The target was a BC1872 family protein from Cytobacillus: MEVYEINRLVGEKVLQWEWRESLDSWVSKIGEGHVYVVADHTFSPATKVQDAWVVVNKLNEMGFRTLIKTCGKHTKGVIEGTAQEGDWLVNTMNENLDFKVTYPVYAKSAPLAICLSALKAVGCELSA

The starting design was an 89-residue minibinder: SEAEREERRRRQQMILLNIMSRFGYIEKEQEEAVRAYRAKDKEALIEIVRAVIPRVERKLAEATDPRQRAAARAAIRRLRRILREIEAD

Co-folded model of the target and the binder:
Amino acid sequence: MEVYEINRLVGEKVLQWEWRESLDSWVSKIGEGHVYVVADHTFSPATKVQDAWVVVNKLNEMGFRTLIKTCGKHTKGVIEGTAQEGDWLVNTMNENLDFKVTYPVYAKSAPLAICLSALKAVGCELSA
Amino acid sequence: SEAEREERRRRQQMILLNIMSRFGYIEKEQEEAVRAYRAKDKEALIEIVRAVIPRVERKLAEATDPRQRAAARAAIRRLRRILREIEAD
């Protein structure tokens, strides 16, 4: 999955924003002819930490808890060979149910891991 | 450089559209601002920003809530900075 596809899905599915071509902008809170302009085309939560933090804040508002850490030699994914030391683990956790549901992701960068974990949490299928 | 001027215009446009969102402008009015930026129409942009300022000033004069007043003052300062940048371009 390409960066631009991740950014688009995050904007649409996690942030619940809409892209308005006529405004070159992401918008929210759409009403009778009114939109709230929130970001421009350079918004890139998959590559920019500041933009990824918008996603973390949104997850928190939705009732998700987010764990973000660097992987060490004792991290489960490193022991199992699915990740490397120094990789990022992000786990988005839905604690709004009678039992906890988690959406862990290992990735080479924090912004990417945040986006992919968030997308899993909102039900987007990730194929690459 | 042209890349720096494009970045400046992009920042101005986002700030202007956000302020217009907060101060009662409808999407069609925001589209006029975007068209002016796409056309690099300096005179149209000056006219638009100069029209937004008194609308925000009117909201400031009517507002009694300190947070609303602070937001309006901040918006006016940002619009005046944008106006100076456009005029200097």

The site comprised target residues Arg20 to Asp24, which include a short helix, and Gly33 to Thr42, a strand with flanking loops. The binder's first helix lay along the strand, and its second helix reached across target Ser22 and Leu23. All structures and binding outcomes described here were computed, and none was measured experimentally.

The first design carried Glu31Gln in the binder's second helix, where the glutamate hydrogen-bonded to target Ser22 and rested against Ser22 and Leu23. The mutation was predicted to destabilize the complex severely, and no reliable binding mode emerged. Glutamine is nearly the same size, so the carboxylate's charge or its strength as a hydrogen-bond acceptor probably mattered.

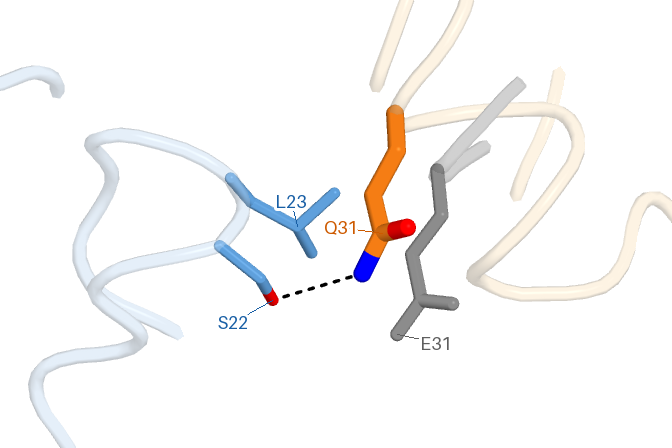
Glu31Gln is shown with the old side chain in gray, the new one in orange, and target Ser22 and Leu23 in blue. Only one of the repeated predictions is pictured each time, with dashes for its possible hydrogen bonds; the text counts only contacts that most of the models share.

Glu27Asp shortened a second-helix residue that formed a salt bridge with target Arg20, touched Leu23 and shared a backbone hydrogen bond with Gly33. It was expected to reduce affinity sharply, and the binder could not be placed with confidence. Aspartate keeps the charge but may have lacked the reach to engage Arg20.

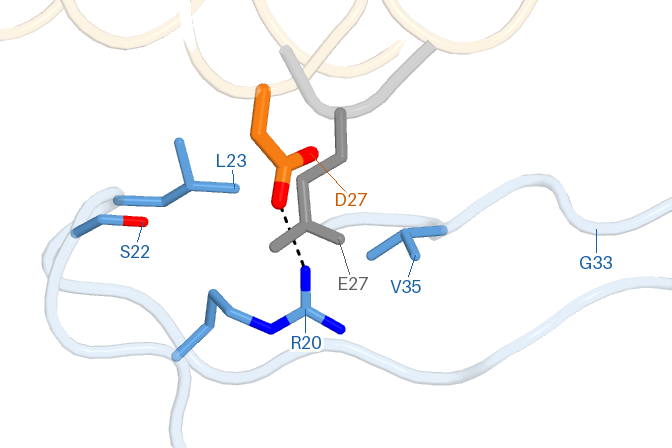
Glu27Asp is shown with target Arg20, Leu23, Gly33 and Val35.

Gln13Lys changed a first-helix residue that only grazed target Leu23 and Asp24. This design was predicted to improve binding and became the running best. Lys13 formed a salt bridge with target Asp24, so a complementary charge had apparently turned a marginal contact into a useful one.

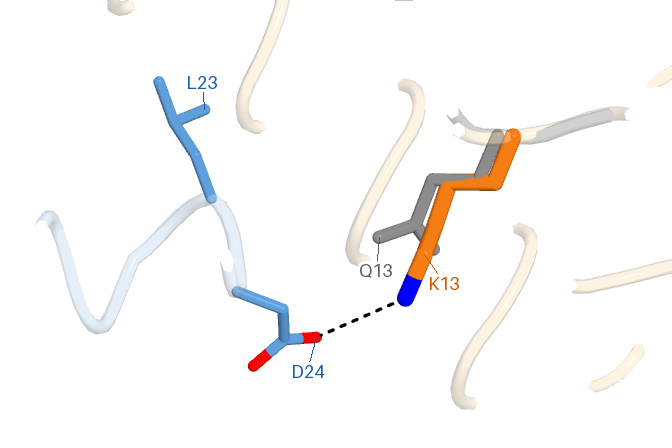
Gln13Lys is shown beside target Leu23 and Asp24.

With Lys13 retained, the next design combined Ser21Val, Glu27Leu, Gln30His and Glu31His. Binder Ser21 had touched target Tyr36 and hydrogen-bonded to the Val37 backbone, while Gln30 skimmed target Leu23, Val35 and Val37. The glutamates had engaged target Arg20 and Ser22. Together the mutations were predicted to impair binding greatly, leaving no credible pose. The loss of several polar partners was a likely cause, though no mutation could be singled out.

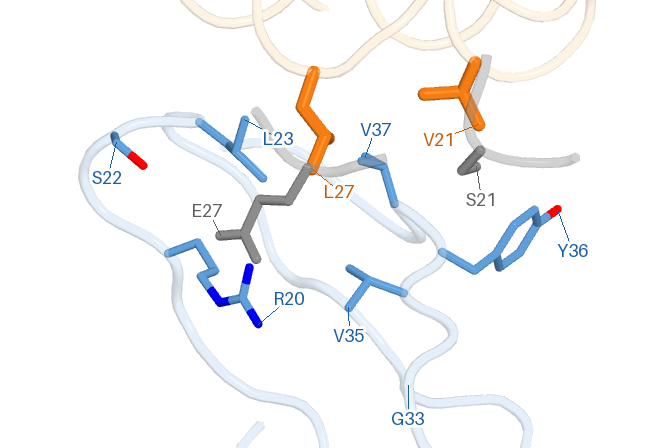
Glu27Leu and Ser21Val are shown with target Arg20, Gly33, Tyr36 and Val37.

Met14Ile, Tyr25Phe, Ile26Thr and Gln30Arg came next. Binder Met14 had lain across target Val37 to Asp40, and Gln30 had made only glancing contacts. In the loop between the helices, Ile26 touched target His34 and Tyr25 brushed it. The set was predicted to destabilize the complex substantially. Ile14 reached only target Val37 and Ala39, Arg30 grazed Leu23, and both loop residues lost steady contact. Binder Arg10 and Ser21 also lost hydrogen bonds to target Thr42 and Val37. The weaker hold along the strand seemed to outweigh gains such as a salt bridge from Lys13 to target Asp40.

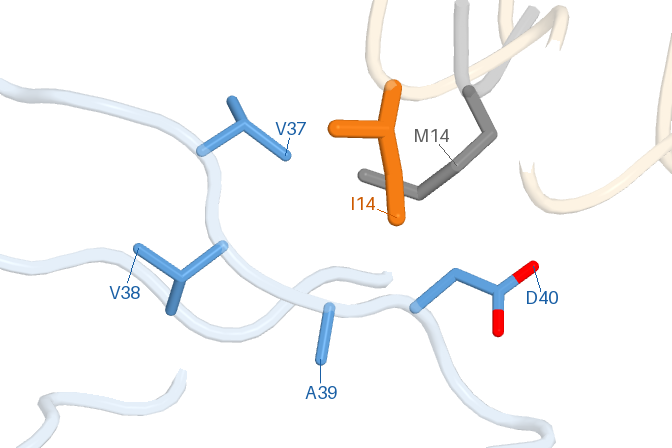
Met14Ile is shown against target Val37, Val38, Ala39 and Asp40.

Another design joined Leu17Ser, Ile26Pro and Glu31Gln, at positions that touched target Val37, His34 and Ser22, respectively. It was expected to reduce affinity markedly and gave no dependable pose. Glu31Gln was the obvious suspect, having done the same alone.

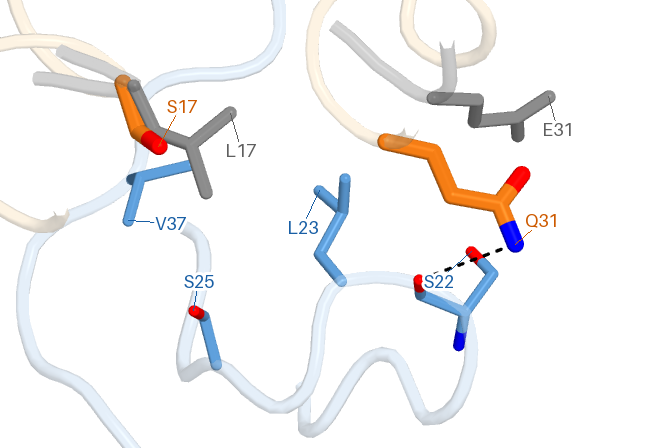
Glu31Gln and Leu17Ser are shown with target Ser22, Leu23 and Val37.

Leu17Ser and Ile26Pro were then combined with Asn18Leu, which replaced a first-helix residue hydrogen-bonded to the backbone of target Val37. This combination was predicted to stabilize the complex, and all three mutations entered the running best. Ser17 still touched Val37, Leu18 only grazed it, and Pro26 had no steady contact. Binder Lys13 gained hydrogen bonds to the backbone of target Leu23 and Asp24, and Ser21 settled against Val37. Binder Arg10 lost its packing with target Asp40, and Arg38 a salt bridge with Asp24. A small repositioning may have brought the benefit, but the mutations' separate roles were unresolved.

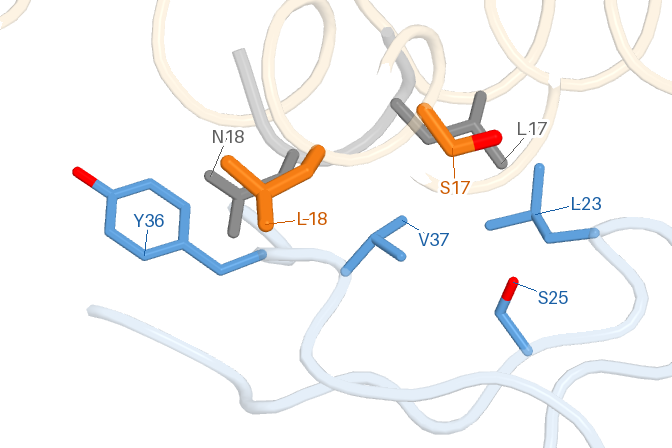
Leu17Ser and Asn18Leu are shown with target Leu23, Tyr36 and Val37.

Glu31Leu put a hydrocarbon side chain where the glutamate still met target Ser22 and Leu23. It was predicted to impair binding severely, with no well-defined complex. Leucine cannot accept the serine's hydrogen bond, and packing alone was apparently no substitute.

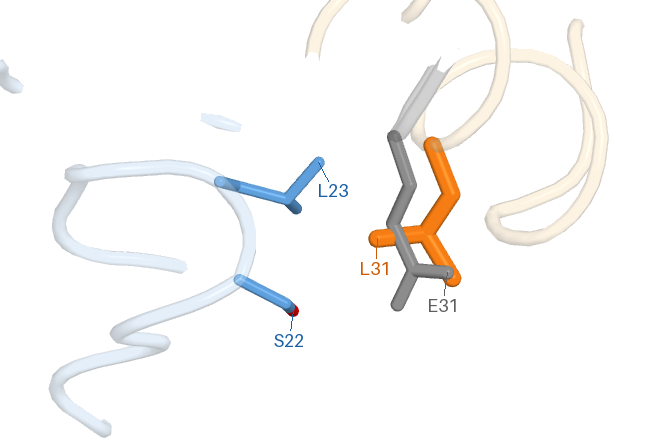
Glu31Leu is shown beside target Ser22 and Leu23.

Met14Phe introduced an aromatic ring where methionine now covered target Val37, Ala39 and Asp40. Affinity was expected to stay about the same, and the running best kept Met14. Phe14 added contact with target Val38, while binder Lys13 traded its hydrogen bonds to the target backbone for packing against Asp24. These changes may have cancelled out.

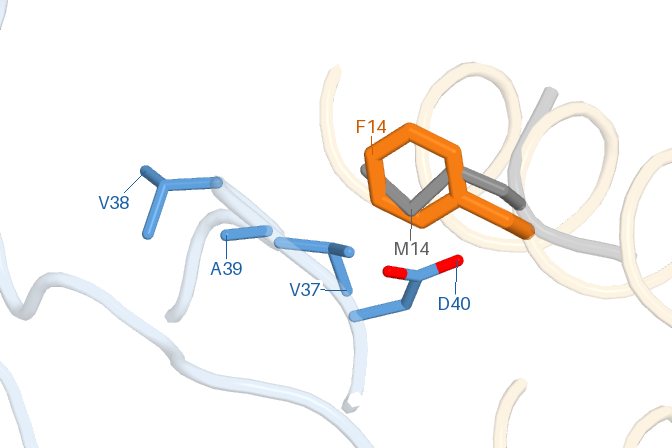
Met14Phe is shown against target Val37 to Asp40.

Glu31Gln was tried again in the current background, where the glutamate still hydrogen-bonded to target Ser22. Once more it was predicted to destabilize the complex greatly, and the pose was uncertain. The changes made elsewhere had apparently not relieved the need for this carboxylate.

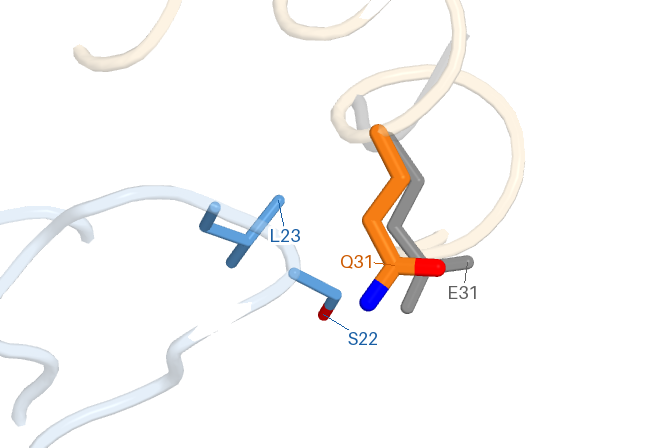
Glu31Gln is overlaid on the earlier design's pose, with target Ser22 and Leu23.

Met14Gln, Leu18Gly, Arg22His and Arg38Leu altered both contacting helices. Binder Met14 and Leu18 had faced the strand around target Val37, and Arg22 had leaned on Tyr36 while hydrogen-bonding to the Val37 backbone. Binder Arg38 had bonded to the backbone of target Glu21. The design was expected to reduce affinity steeply and yielded no trustworthy arrangement. Lost hydrogen bonds and a helix-loosening glycine could both have contributed.

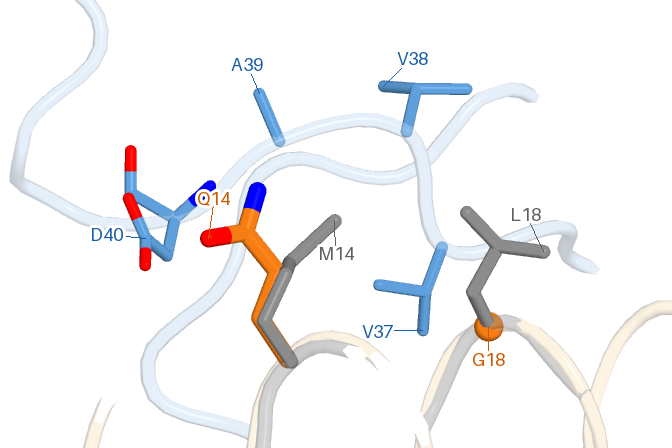
Met14Gln and Leu18Gly are overlaid on the earlier design's pose, with target Val37 to Asp40.

Gln30Trp enlarged a residue that lightly touched target Leu23, Val35 and Val37. The mutation was predicted to impair binding badly. Trp30 did pack against Leu23 and Val37, but binder Arg10 lost its salt bridge with target Asp40, and Lys13 its hydrogen bonds to the target backbone. The bulky ring may have shifted the binder, gaining local contact at the expense of the wider fit.

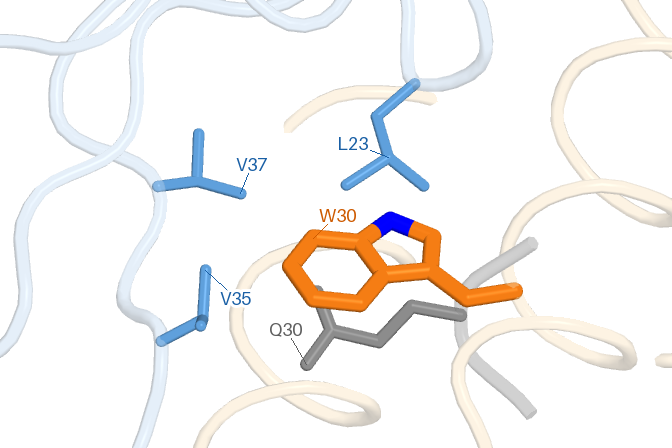
Gln30Trp is shown with target Leu23, Val35 and Val37.

Arg10Phe, Ser17Pro and Leu18Ser all fell in the first helix. Arg10 had paired with target Asp40, touched His41 and hydrogen-bonded to Thr42, while the other residues lay by target Val37. This design was predicted to destabilize the complex strongly, and its placement was unresolved. A proline within the helix could have distorted it, although losing the arginine may also have mattered.

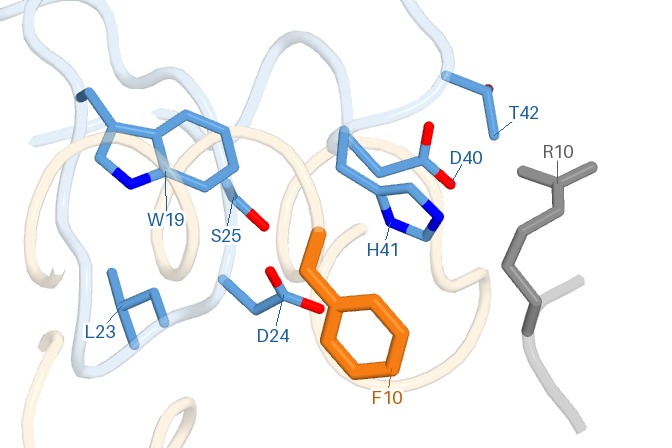
Arg10Phe is overlaid on the earlier design's pose, with target residues including Asp40, His41 and Thr42.

Met14Phe returned alongside Gln30Leu, Arg38Lys and Gln68Glu. Met14 had covered the target strand, Gln30 had skimmed the patch around target Leu23, and Arg38 had bonded to the target Glu21 backbone. Gln68, in the fourth helix, had no steady contact. The combination was expected to enhance affinity and became the running best.

Phe14 spanned target Val37 to Asp40, Leu30 rested on Leu23, and Lys38 formed a salt bridge with Asp24, while Glu68 made no lasting contact. Binder Leu18 and Pro26 gained packing against target Val37 and His34, although Ser17 lost its contact and Lys13 its bonds to the target backbone. Since Met14Phe alone had been neutral, the gain probably required other mutations, most plausibly Gln30Leu or Arg38Lys, but neither was tested alone.

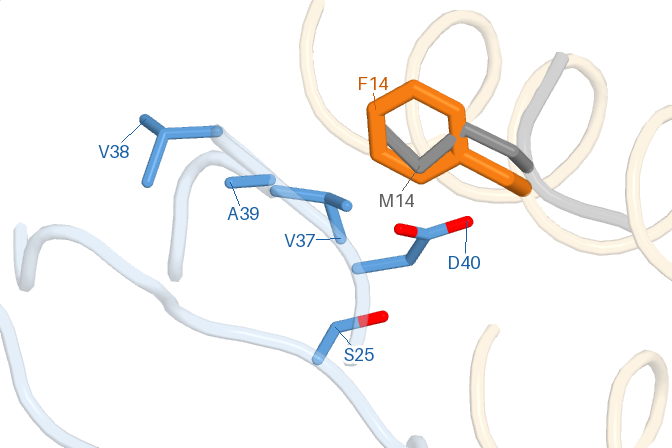
Met14Phe is shown with target Ser25 and Val37 to Asp40.

On that background came Lys13Arg, Arg22Leu, Glu27Lys and Leu30Phe. Binder Lys13 and Glu27 had paired with target Asp24 and Arg20, Arg22 had held target Tyr36 and Val37, and Leu30 had touched Leu23. The mutations were predicted to impair binding drastically, with no convincing pose. Placing lysine opposite target Arg20 was a plausible cause, though it was not isolated.

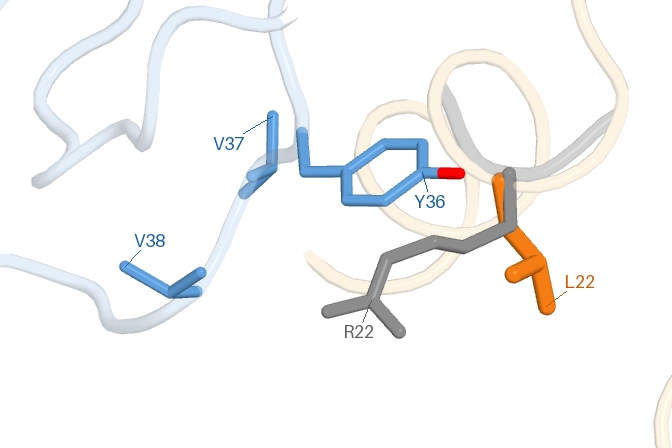
Arg22Leu is overlaid on the earlier design's pose, with target Tyr36, Val37 and Val38.

Arg22Gln, Gly24Asn, Pro26Ser and Val34Leu were also tried together. Arg22 had gripped the target strand, loop residues Gly24 and Pro26 had respectively brushed and pressed against target His34, and Val34 had touched target Leu23. The design was expected to reduce affinity greatly. No reliable pose was obtained, so contacts could not reveal which mutation was responsible.

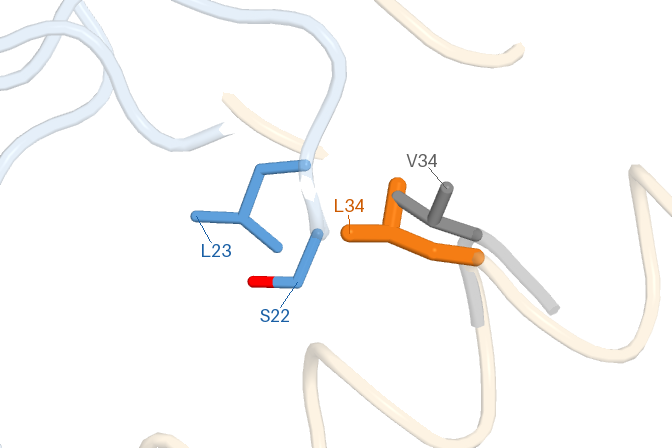
Val34Leu is overlaid on the earlier design's pose, with target Ser22 and Leu23.

The best design overall carried Gln13Lys, Met14Phe, Leu17Ser, Asn18Leu, Ile26Pro, Gln30Leu, Arg38Lys and Gln68Glu. Together these were predicted to improve binding greatly over the start, with a confidently modelled interface.

Its sequence was: SEAEREERRRRQKFILSLIMSRFGYPEKELEEAVRAYKAKDKEALIEIVRAVIPRVERKLAEATDPRERAAARAAIRRLRRILREIEAD

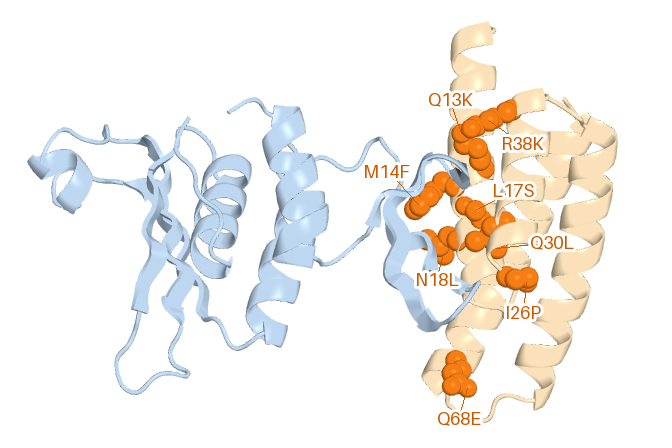
The whole final complex is shown with the target in pale blue, the binder in pale orange, and side chains that differ from the start as orange spheres.

The predictions favored a binder that surrounded hydrophobic contacts with well-placed charges. In the second helix, this meant glutamate at position 27 for target Arg20 and at 31 for Ser22, with moderately sized aliphatic residues at 30 and 34 against Leu23. Target Asp24 was best met by lysine at 13, and possibly at 38 as well. Along the target strand, the favored design offered broad packing from position 14, where methionine and phenylalanine both served, and Leu18 against Val37. Binder Ser21 and Arg22 hydrogen-bonded to the strand's backbone, Pro26 met target His34, and Arg10 rested on His41 and Thr42.

The clearest things to avoid were neutralizing Glu31, shortening Glu27 and putting tryptophan at position 30. Replacing binder Arg10, Ser21 or Arg22, or introducing proline or glycine into the first helix, was also disfavored, but on the weaker evidence of designs with several mutations.